Tuning an antibody against an RNA 2',3'-cyclic phosphodiesterase

An aspartate sits beside a proline on a loop of the RNA 2',3'-cyclic phosphodiesterase from Micrococcales, placing a negative charge next to a nonpolar ring. That loop, a neighboring helix and the segment leading into the helix form the site for our binder, an antibody Fv. The structures and binding changes described here are a computational model's predictions, not experimental observations.

The target sequence is: MRLFAAIRPPAPVLAHLGAATTALRLGAGAPLRWVPVEQQHVTVAFFGELPDGAASDLQDPLARLVAGFAPLELRLRGAGEFAGRSLWVGVADGGTADGGAGGGGAATGAHARADDLARLLALMAAADDLPDAQVRERRRAHLSVARHSRRAADVDLGGLARVLSVYSGPAWVADSVELVSSRLGAGPGGGPLHEVIDTYPLRGYDA

The starting antibody is: VH: EVQLVESGGGLVKPGGSLKLSCAASGFTQIDYSQSWVRQTPEKRLELVAHISGYGGRTYYPDTVKGRFTISRDNAKNTLYLQMSSLKSEDTAMYYCTRGKWASWYMDYWGQGTTLTVSS VL: DIVMTQSHKFMSTSVGDRVSITCKASQDVGKYVAWYQQRPGQSPKLLIYSASNRFTGVPDRFTGSGSGTDFTFTISSVQAEDLAVYYCQQYNSKPLTFGGGTKLEIK

Computed backbone of the complex, before any changes:
């Protein structure tokens, strides 16, 4: 069983991203394997292949870890690529870009609101310290939108990433983390099949 | 270094009770699963109880479910097996083991303690 | 429960020989098989995990292979100290189950 923990952006956020990628999906990026919207996510931790019974042993430690973090205000922003293998959009703080209400109603407590991207990265780092979690070479919060395929041998992923580099999506509040199983070859078009095993609230029980 | 030292084995009559202990050292118990594995006189190895690391979830095979209880005192670094309603087929060498939290191969084994159930 | 079957209860060999011990699972267990050595009068000791990964300090002559239902443990050049019983174990599903053991005798 292939397992990972993730944050899923809400449908309006993913629809906004989908509109921004339409020209690429219909144009120069058409040969790429575009990630279905229901599989788009921000990975918090990757466990890889574990025994089928392992999910039950991950539930309590994931729930406790995740409960220690408050909900995160995030947005999708910018883009890049990983060594010609995948095209992704980045994650940024959600609350600092919108000054519309003139500071009224915003949660401006000095320590509680400062760096929600930094808190996401801290959650990811803490999750990498769980037993059997795979430590990532680089810890970058991102959402993959397309993957290289044999049909896409001539696609310039760097060029597509530069086109998307100006992307800035709407803010959302991430209030939960999901434990997800992935079965290769069992999904739409012979891709992976993702199934949510459990959902853990971000509660902010930090002392 | 990692050490697991069992104690509390002995001779018990059928229907009796006994509590085994395993003193653990050299690791943080909540980061690991632990199990009791028995070896019968025929040299067969059988899991009899399992406790997960963080969270303390327990598992028992049907052969001992309801008769055996695994527990752990992390402050004392001690694993326990409470056995009741003992049968002659429970006669074995009992090993305390440590496993990976989510991958349950047993990387360290104690020396064992013997239980004999005989009238 | 997943039954792990070691078809040979006993095997006889000589120092320097190559020997292979087999283990068959009653269901697909992926790569989640471990191999243990139990020398006379000692507790079991982990040699191989994830079907083919040697545990720390285990000599290179001990290897494992297989996935799914069929697994093999090989000693490439048997040493006198390899006199022991060898057990396979699946850890894909609870209860964790062991093979019946294969006793290796050195001539």
């Amino acid at each position: 069983m292939r397992l990972f923990a993730a944050i899923r952006p809400p449908a309006p956020v993913l629809a906004h991203l989908g509109a921004a990628t339409t020209a690429l999906r219909l144009g120069a990026g058409a040969p790429l394997r575009w990630v279905p919207v229901e599989q788009q996510h921000v990975t918090v931790a990757f466990f890889g292949e574990l025994p089928d019974g392992a999910a039950s042993d991950l539930q309590d430690p994931l729930a406790r870890l995740v409960a220690g973090f408050a909900p995160l205000e995030l947005r999708l922003r910018g883009a890049g690529e990983f060594a010609g293998r995948s095209l992704w959009v980045g994650v940024a703080d959600g609350g600092t870009a919108d000054g519309g209400a003139g500071g009224g109603g915003a949660a401006t407590g000095a320590h509680a609101r400062a760096d929600d991207l930094a808190r996401l990265l801290a959650l990811m780092a803490a999750a990498d310290d769980l037993p059997d979690a795979q430590v990532r070479e680089r810890r970058r919060a991102h959402l993959s939108v397309a993957r290289h395929s044999r049909r896409a041998a001539d696609v310039d992923l760097g060029g597509l990433a530069r086109v998307l580099s100006v992307y800035s999506g709407p803010a959302w509040v991430a209030d939960s983390v999901e434990l997800v199983s992935s079965r290769l070859g069992a999904g739409p078009g012979g891709g992976p099949l993702h199934e949510v095993i459990d959902t853990y609230p971000l509660r902010g029980y930090d002392a | 270094e990692v050490q697991l030292v069992e104690s509390g084995g002995g001779l018990v009559k059928p229907g009796g009770s006994l509590k085994l202990s395993c003193a653990a050292s050299g690791f943080t118990q909540i980061d690991y699963s632990q199990s009791w594995v028995r070896q019968t006189p025929e040299k067969r190895l059988e899991l009899v109880a399992h406790i997960s690391g963080y969270g303390g979830r327990t598992y028992y095979p049907d052969t001992v479910k309801g008769r055996f209880t695994i527990s752990r005192d992390n402050a004392k670094n001690t694993l326990y097996l409470q056995m009741s309603s003992l049968k002659s087929e429970d006669t074995a060498m009992y090993y305390c083991t440590r496993g990976k939290w989510a991958s349950w191969y047993m990387d360290y084994w104690g020396q064992g303690t013997t239980l004999t159930v005989s009238s | 429960d997943i039954v792990m079957t070691q078809s040979h209860k006993f095997m006889s060999t000589s120092v320097g020989d190559r020997v292979s011990i087999t283990c068959k699972a009653s269901q697909d267990v992926g790569k989640y098989v471990a191999w243990y050595q139990q020398r006379p009068g000692q507790s079991p000791k982990l040699l191989i995990y994830s079907a083919s990964n040697r545990f720390t300090g285990v000599p290179d002559r001990f290897t494992g292979s297989g996935s799914g239902t069929d697994f093999t443990f090989t000693i490439s050049s048997v040493q006198a100290e390899d006199l022991a019983v060898y057990y396979c174990q699946q850890y894909n599903s609870k209860p964790l189950t062991f093979g019946g053991g294969t006793k290796l005798e050195i001539k």

HC and LC mark the antibody's heavy and light chains, each numbered sequentially, and residues without either prefix belong to the target. At the outset, the HC CDR3 loop reaches both the helix around D57 and the loop bearing P131 and D132, while the light chain covers L50 through G53. Each mutant is built on, and compared with, the best design so far, which we call the working design.

Does LC Y91L make this binder stickier to the target? No, it is predicted to be less sticky. This CDR3 tyrosine rests against P51, and aromatic faces generally pair well with proline rings. Leucine may be a poor replacement, but the mutant's placement is too uncertain to show what it touches.

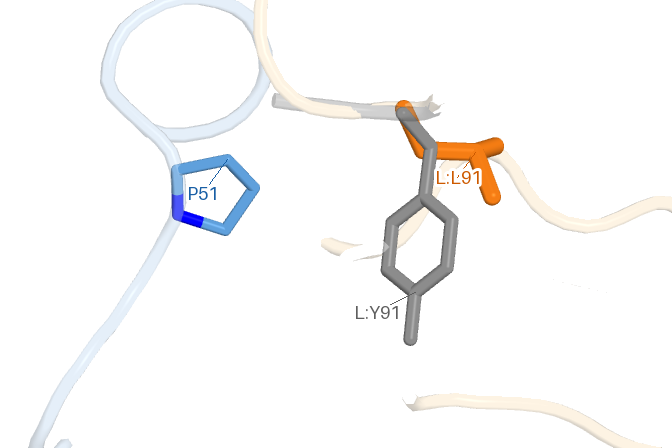
LC Y91L near P51, with the old side chain in gray, the new one in orange and the target's residues in blue. Only one of the repeated predictions is pictured each time, with dashes for its possible hydrogen bonds; the description keeps to bonds found in a majority of the models.

HC K100R, A102L and W104Y together: keep or toss, binding-wise? Keep; predicted binding improves greatly, and this becomes the working design. All three lie in CDR3. Where lysine only grazed D132, arginine forms a salt bridge. Leucine retains alanine's contacts with L50 and D132 and extends to A54 and L58, probably filling a hydrophobic hollow. Tyrosine, like the tryptophan before it, hydrogen-bonds to D57, and it adds packing on P51 and a bond to the G53 backbone. This mutant alone cannot divide the credit.

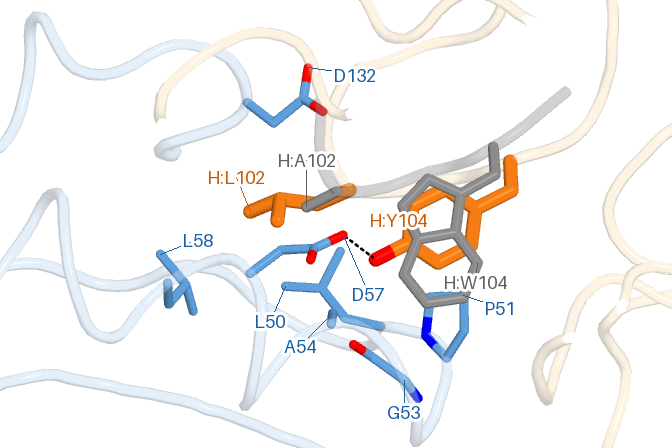
HC A102L and W104Y among L50, P51, G53, A54, D57, L58 and D132.

Is the mutant with HC D31S, Y54G and M106F going to bind the target worse? Yes, far worse in the prediction, with no reliable pose. In the working design, HC D31 in CDR1 touches P131, HC Y54 in CDR2 covers P61, L130 and P131, and HC M106 makes no lasting contact. Glycine strips away a large nonpolar surface, a plausible cause, though the other substitutions may contribute.

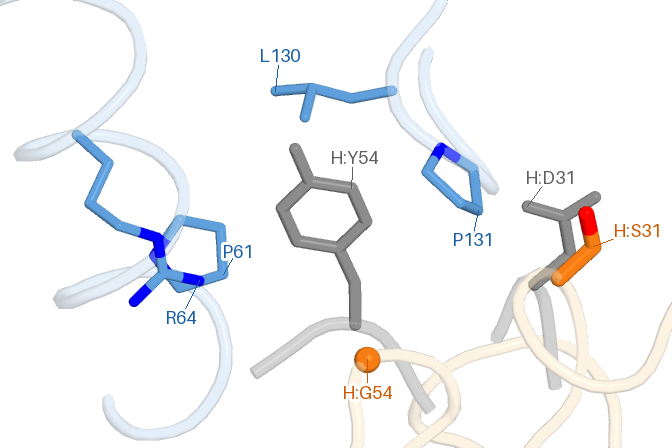
HC Y54G and D31S laid onto the earlier design's pose, near P61, R64, L130 and P131.

Does LC Y32F make the antibody stickier? Yes, the model has it stickier, so it joins the working design. This CDR1 residue gives up its hydrogen bond to the L50 backbone, keeps its packing on L50 and P51, and now meets E49. Meanwhile HC W101 picks up L130 and HC L102 picks up D57. The hydroxyl seems dispensable, and removing it may let the interface settle more closely.

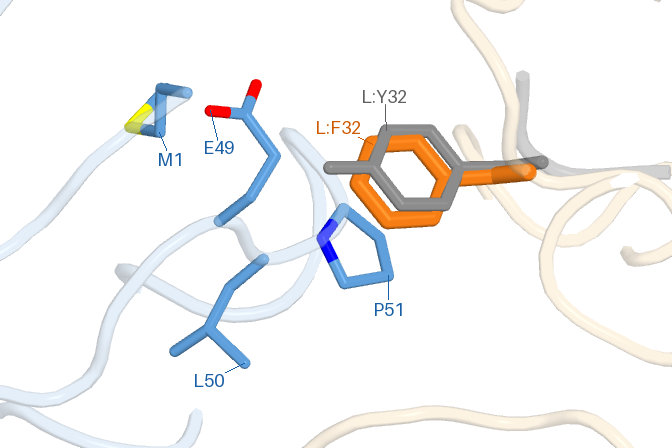
LC Y32F beside E49, L50 and P51.

HC R100H: keep or toss? Either, since predicted binding is about unchanged, and the working design retains arginine. Histidine only brushes D132, so the salt bridge goes, as does a backbone hydrogen bond from HC W101 to D132, while HC S52 gains contact with D57. Perhaps the salt bridge is worth little because water competes for both charges.

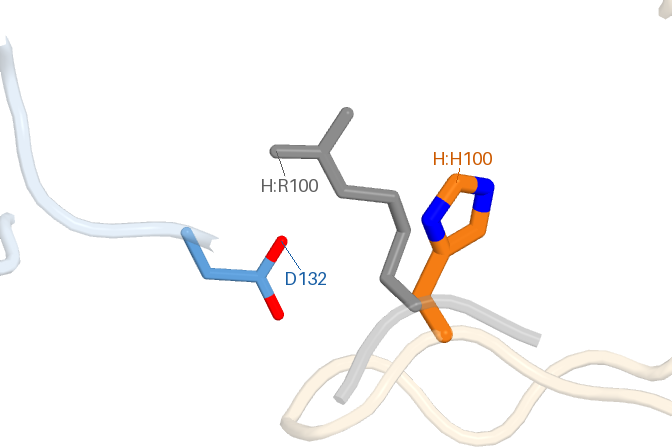
HC R100H next to D132.

Will the HC L102K mutant bind worse? Yes, predicted binding is far worse. Lysine still lies against L50, L58 and D132, and it hydrogen-bonds to the backbone of P131 and D132. But it loses A54 and D57, and HC Y104 lets go of G53. A charged, flexible side chain probably suits this greasy hollow poorly, even with backbone partners nearby.

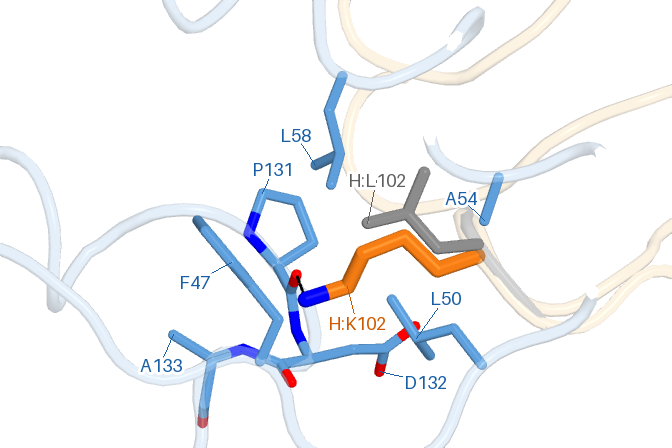
HC L102K with L50, A54, L58, P131 and D132.

Does LC Y91K add stickiness? No, the mutant is expected to be less sticky. Lysine scarcely reaches P51, and HC Y104 loses its contact with A54. With leucine also faring worse here, the tyrosine ring seems useful for covering the proline and perhaps for bracing the heavy chain loop.

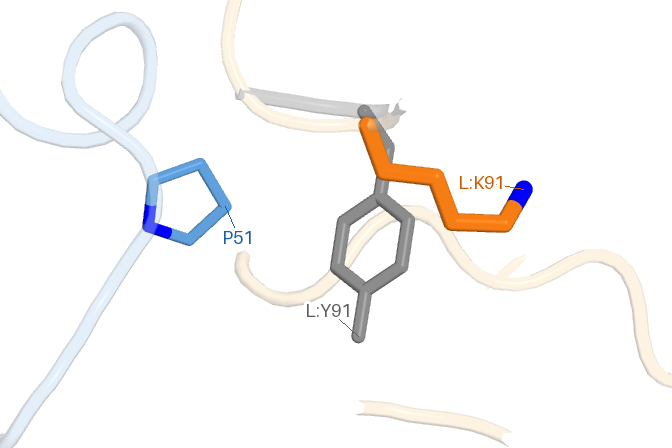
LC Y91K beside P51.

HC S52Y: keep or toss? Toss; computed binding worsens. The CDR2 serine hardly touches D57, whereas tyrosine packs against it, but HC D31 comes away from P131. The large ring may gain its contact by nudging the neighboring loops out of position.

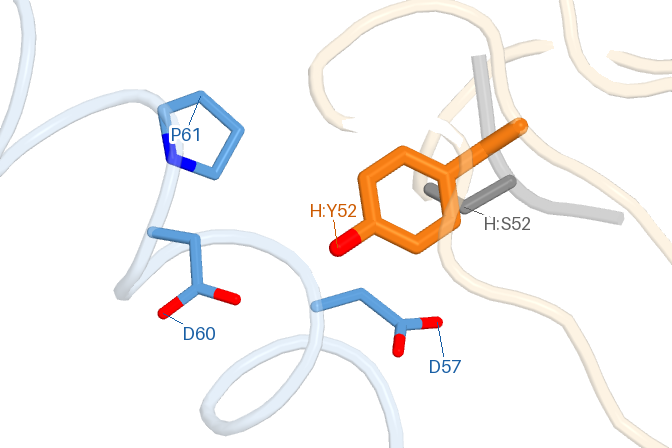
HC S52Y near D57, D60 and P61.

Is LC F32N going to bind worse? No, about equally by prediction, and phenylalanine stays. Asparagine holds on to P51 but gives up E49 and L50. The contacts don't explain why this costs so little, but the result suggests that a ring is optional here and that phenylalanine's earlier gain was not simply extra packing.

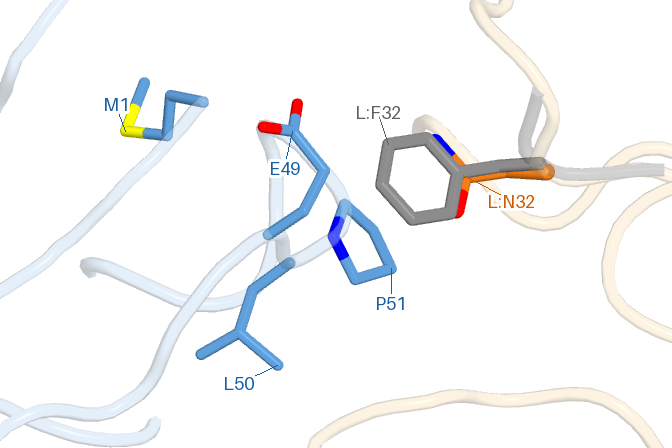
LC F32N alongside E49, L50 and P51.

Does HC S52T make the binder stickier? No, it is modelled as about equally sticky, so serine remains. Threonine, one methyl group larger, turns a glancing touch on D57 into packing. Together with the tyrosine result, this suggests the position tolerates small side chains without rewarding added contact.

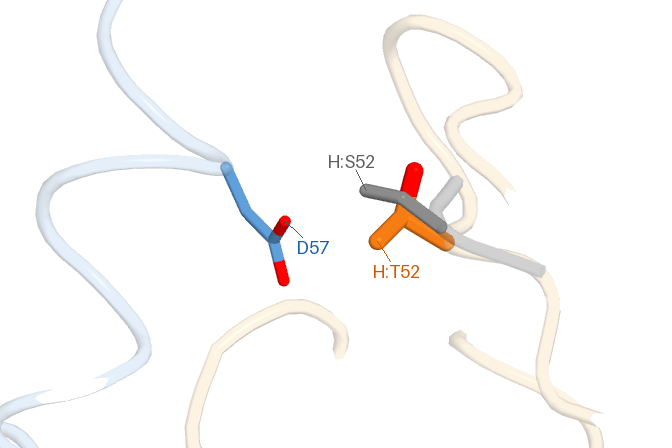
HC S52T next to D57.

HC R57T and R100K with LC F32R: keep or toss? Toss; predicted binding worsens sharply, and the model cannot place the antibody with confidence. The replaced residues supplied a hydrogen bond to the S56 backbone (HC R57), the D132 salt bridge (HC R100) and packing on E49 through P51 (LC F32). Arginine may sit badly against L50 and P51, but the effects cannot be separated.

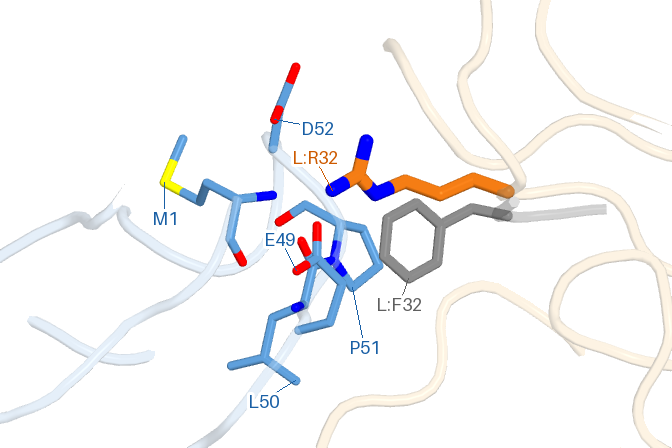
LC F32R laid onto the earlier design's pose, near E49, L50, P51 and D52.

Will HC D31L, L102F and S103M together bind worse? Yes, the prediction is worse. HC F102 keeps leucine's contacts and adds P131, and HC M103 packs on L50 and P51, which serine only skimmed. However, HC L31 slips off P131, HC Y54 loses L130 and P131, and HC W101 loses L58. Extra bulk in CDR3 may be prying its neighbors away, though the change in CDR1 could also be responsible.

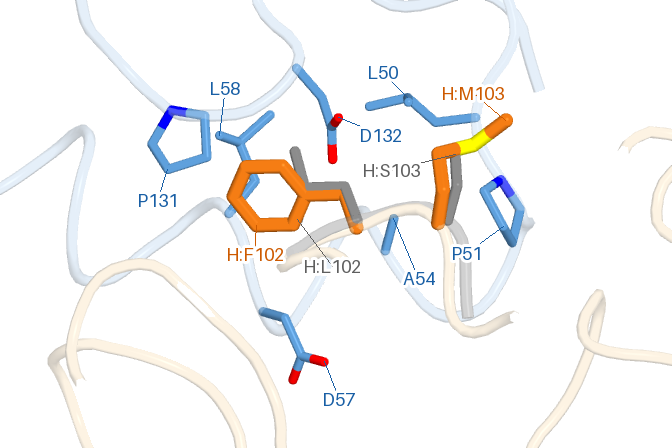
HC L102F and S103M among L50, P51, A54, D57, L58, P131 and D132.

Do HC R100N and L102A with LC Y91L make it stickier? No, far less sticky in the model. Asparagine reduces the D132 salt bridge to a hydrogen bond, alanine no longer reaches A54, D57 or L58, and LC L91 has little hold on P51. HC D31 and HC Y54 both leave P131, the latter shifting toward D60 and R64. Emptying the hollow probably hurts, though LC Y91L already fared worse by itself.

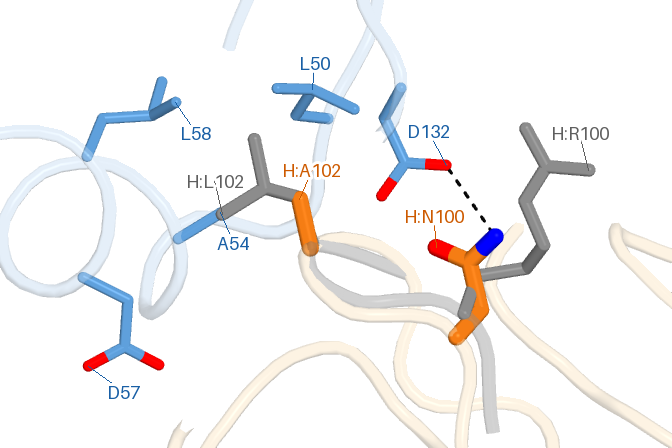
HC L102A and R100N with L50, A54, D57, L58 and D132.

HC Y54L: keep or toss? Keep; predicted binding improves, and leucine enters the working design. It gives up L130 but still spans P61 and P131, and HC S52 now packs on D57. A compact nonpolar side chain may fit between these prolines more comfortably than tyrosine does.

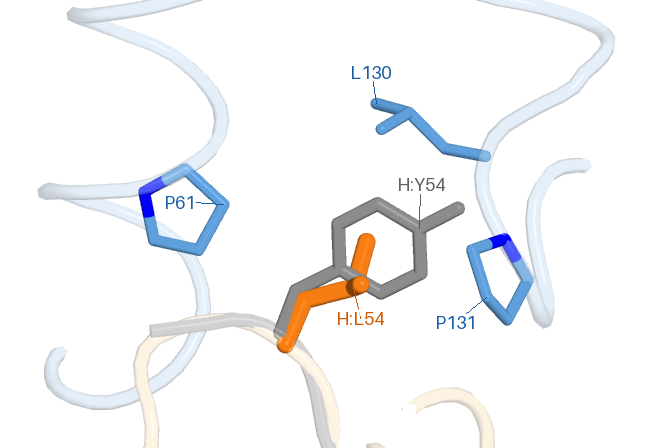
HC Y54L near P61, L130 and P131.

Is the mutant with HC D31Y, HC R100H and LC F32W going to bind worse? Yes, it is computed to bind worse. The new tyrosine and tryptophan touch the same residues as their predecessors, and LC K31 gains a salt bridge to E49. Histidine offers D132 a hydrogen bond in place of a salt bridge, and HC W101 loses its backbone bond there. HC R100H was neutral alone in an earlier design, so suspicion falls on the larger rings or on the combination.

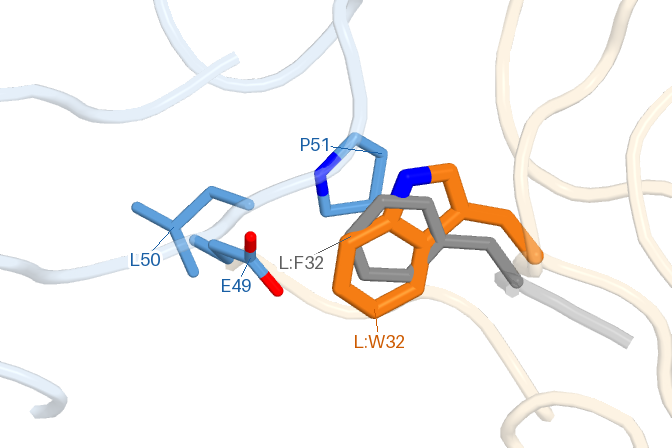
LC F32W against E49, L50 and P51.

Does HC L54A make the antibody stickier? No, less sticky, the model predicts. Alanine loses both P61 and P131 and merely grazes R64. It is presumably too short to span the prolines, which suggests that leucine's advantage over tyrosine is a matter of fit and not just smaller size.

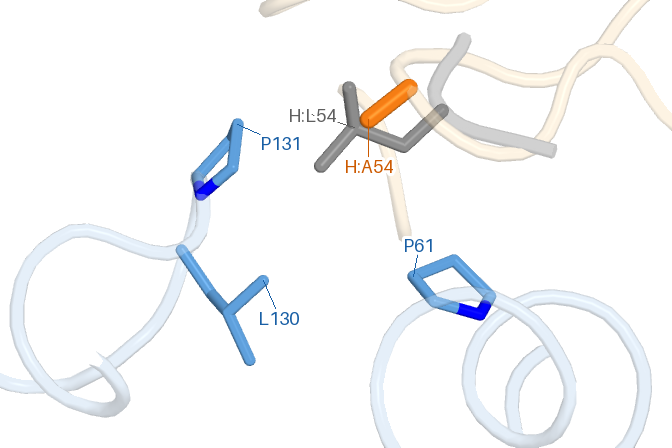
HC L54A near P61, L130 and P131.

HC R57K: keep or toss? Either; predicted binding is essentially unaffected, and arginine stays. This CDR2 arginine leans on S56, while lysine makes only faint contact with S56 and D57. The position seems peripheral enough for either positive side chain to serve.

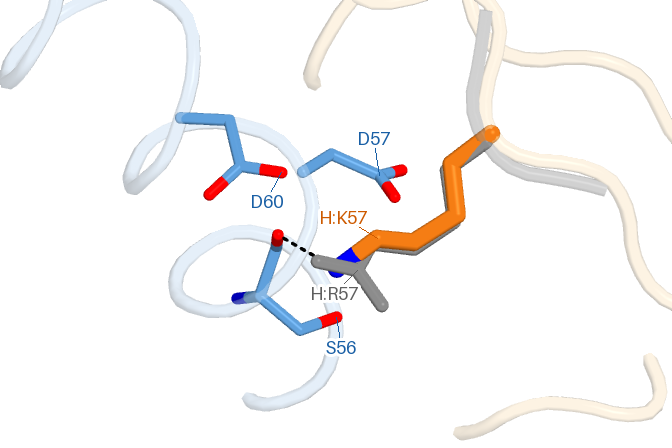
HC R57K near S56, D57 and D60.

The best design overall carries HC Y54L, K100R, A102L and W104Y plus LC Y32F. It is predicted to bind far better than the starting antibody, and its modelled interface is confident.

Its sequence is: VH: EVQLVESGGGLVKPGGSLKLSCAASGFTQIDYSQSWVRQTPEKRLELVAHISGLGGRTYYPDTVKGRFTISRDNAKNTLYLQMSSLKSEDTAMYYCTRGRWLSYYMDYWGQGTTLTVSS VL: DIVMTQSHKFMSTSVGDRVSITCKASQDVGKFVAWYQQRPGQSPKLLIYSASNRFTGVPDRFTGSGSGTDFTFTISSVQAEDLAVYYCQQYNSKPLTFGGGTKLEIK

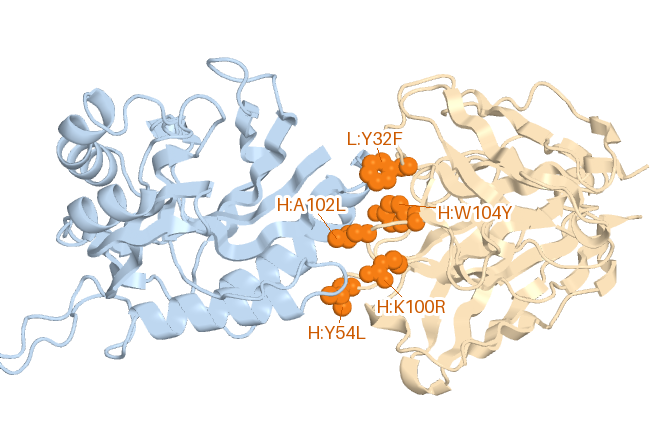
The whole final complex, with the target in pale blue, the binder in pale orange and side chains that differ from the start as orange spheres.

For this target, the predictions favor well-fitted nonpolar side chains at a few positions: leucine at HC 102 against L50, A54 and L58, leucine at HC 54 across P61 and P131, and tyrosine at LC 91 over P51. Around them, HC W101 packs on L58, P61 and P131, HC Y104 hydrogen-bonds to G53 and D57, LC N92 bonds to D52 and G53, and LC K94 pairs with D57, although none of these was tested alone.

Elsewhere there is latitude: arginine or histidine at HC 100, arginine or lysine at HC 57, serine or threonine at HC 52, and phenylalanine or asparagine at LC 32. The predictions argue against lysine at HC 102, leucine or lysine at LC 91, a very short side chain at HC 54 and a bulky ring at HC 52. They favor filling the nonpolar spaces without displacing neighboring contacts over simply adding bulk or polar bonds.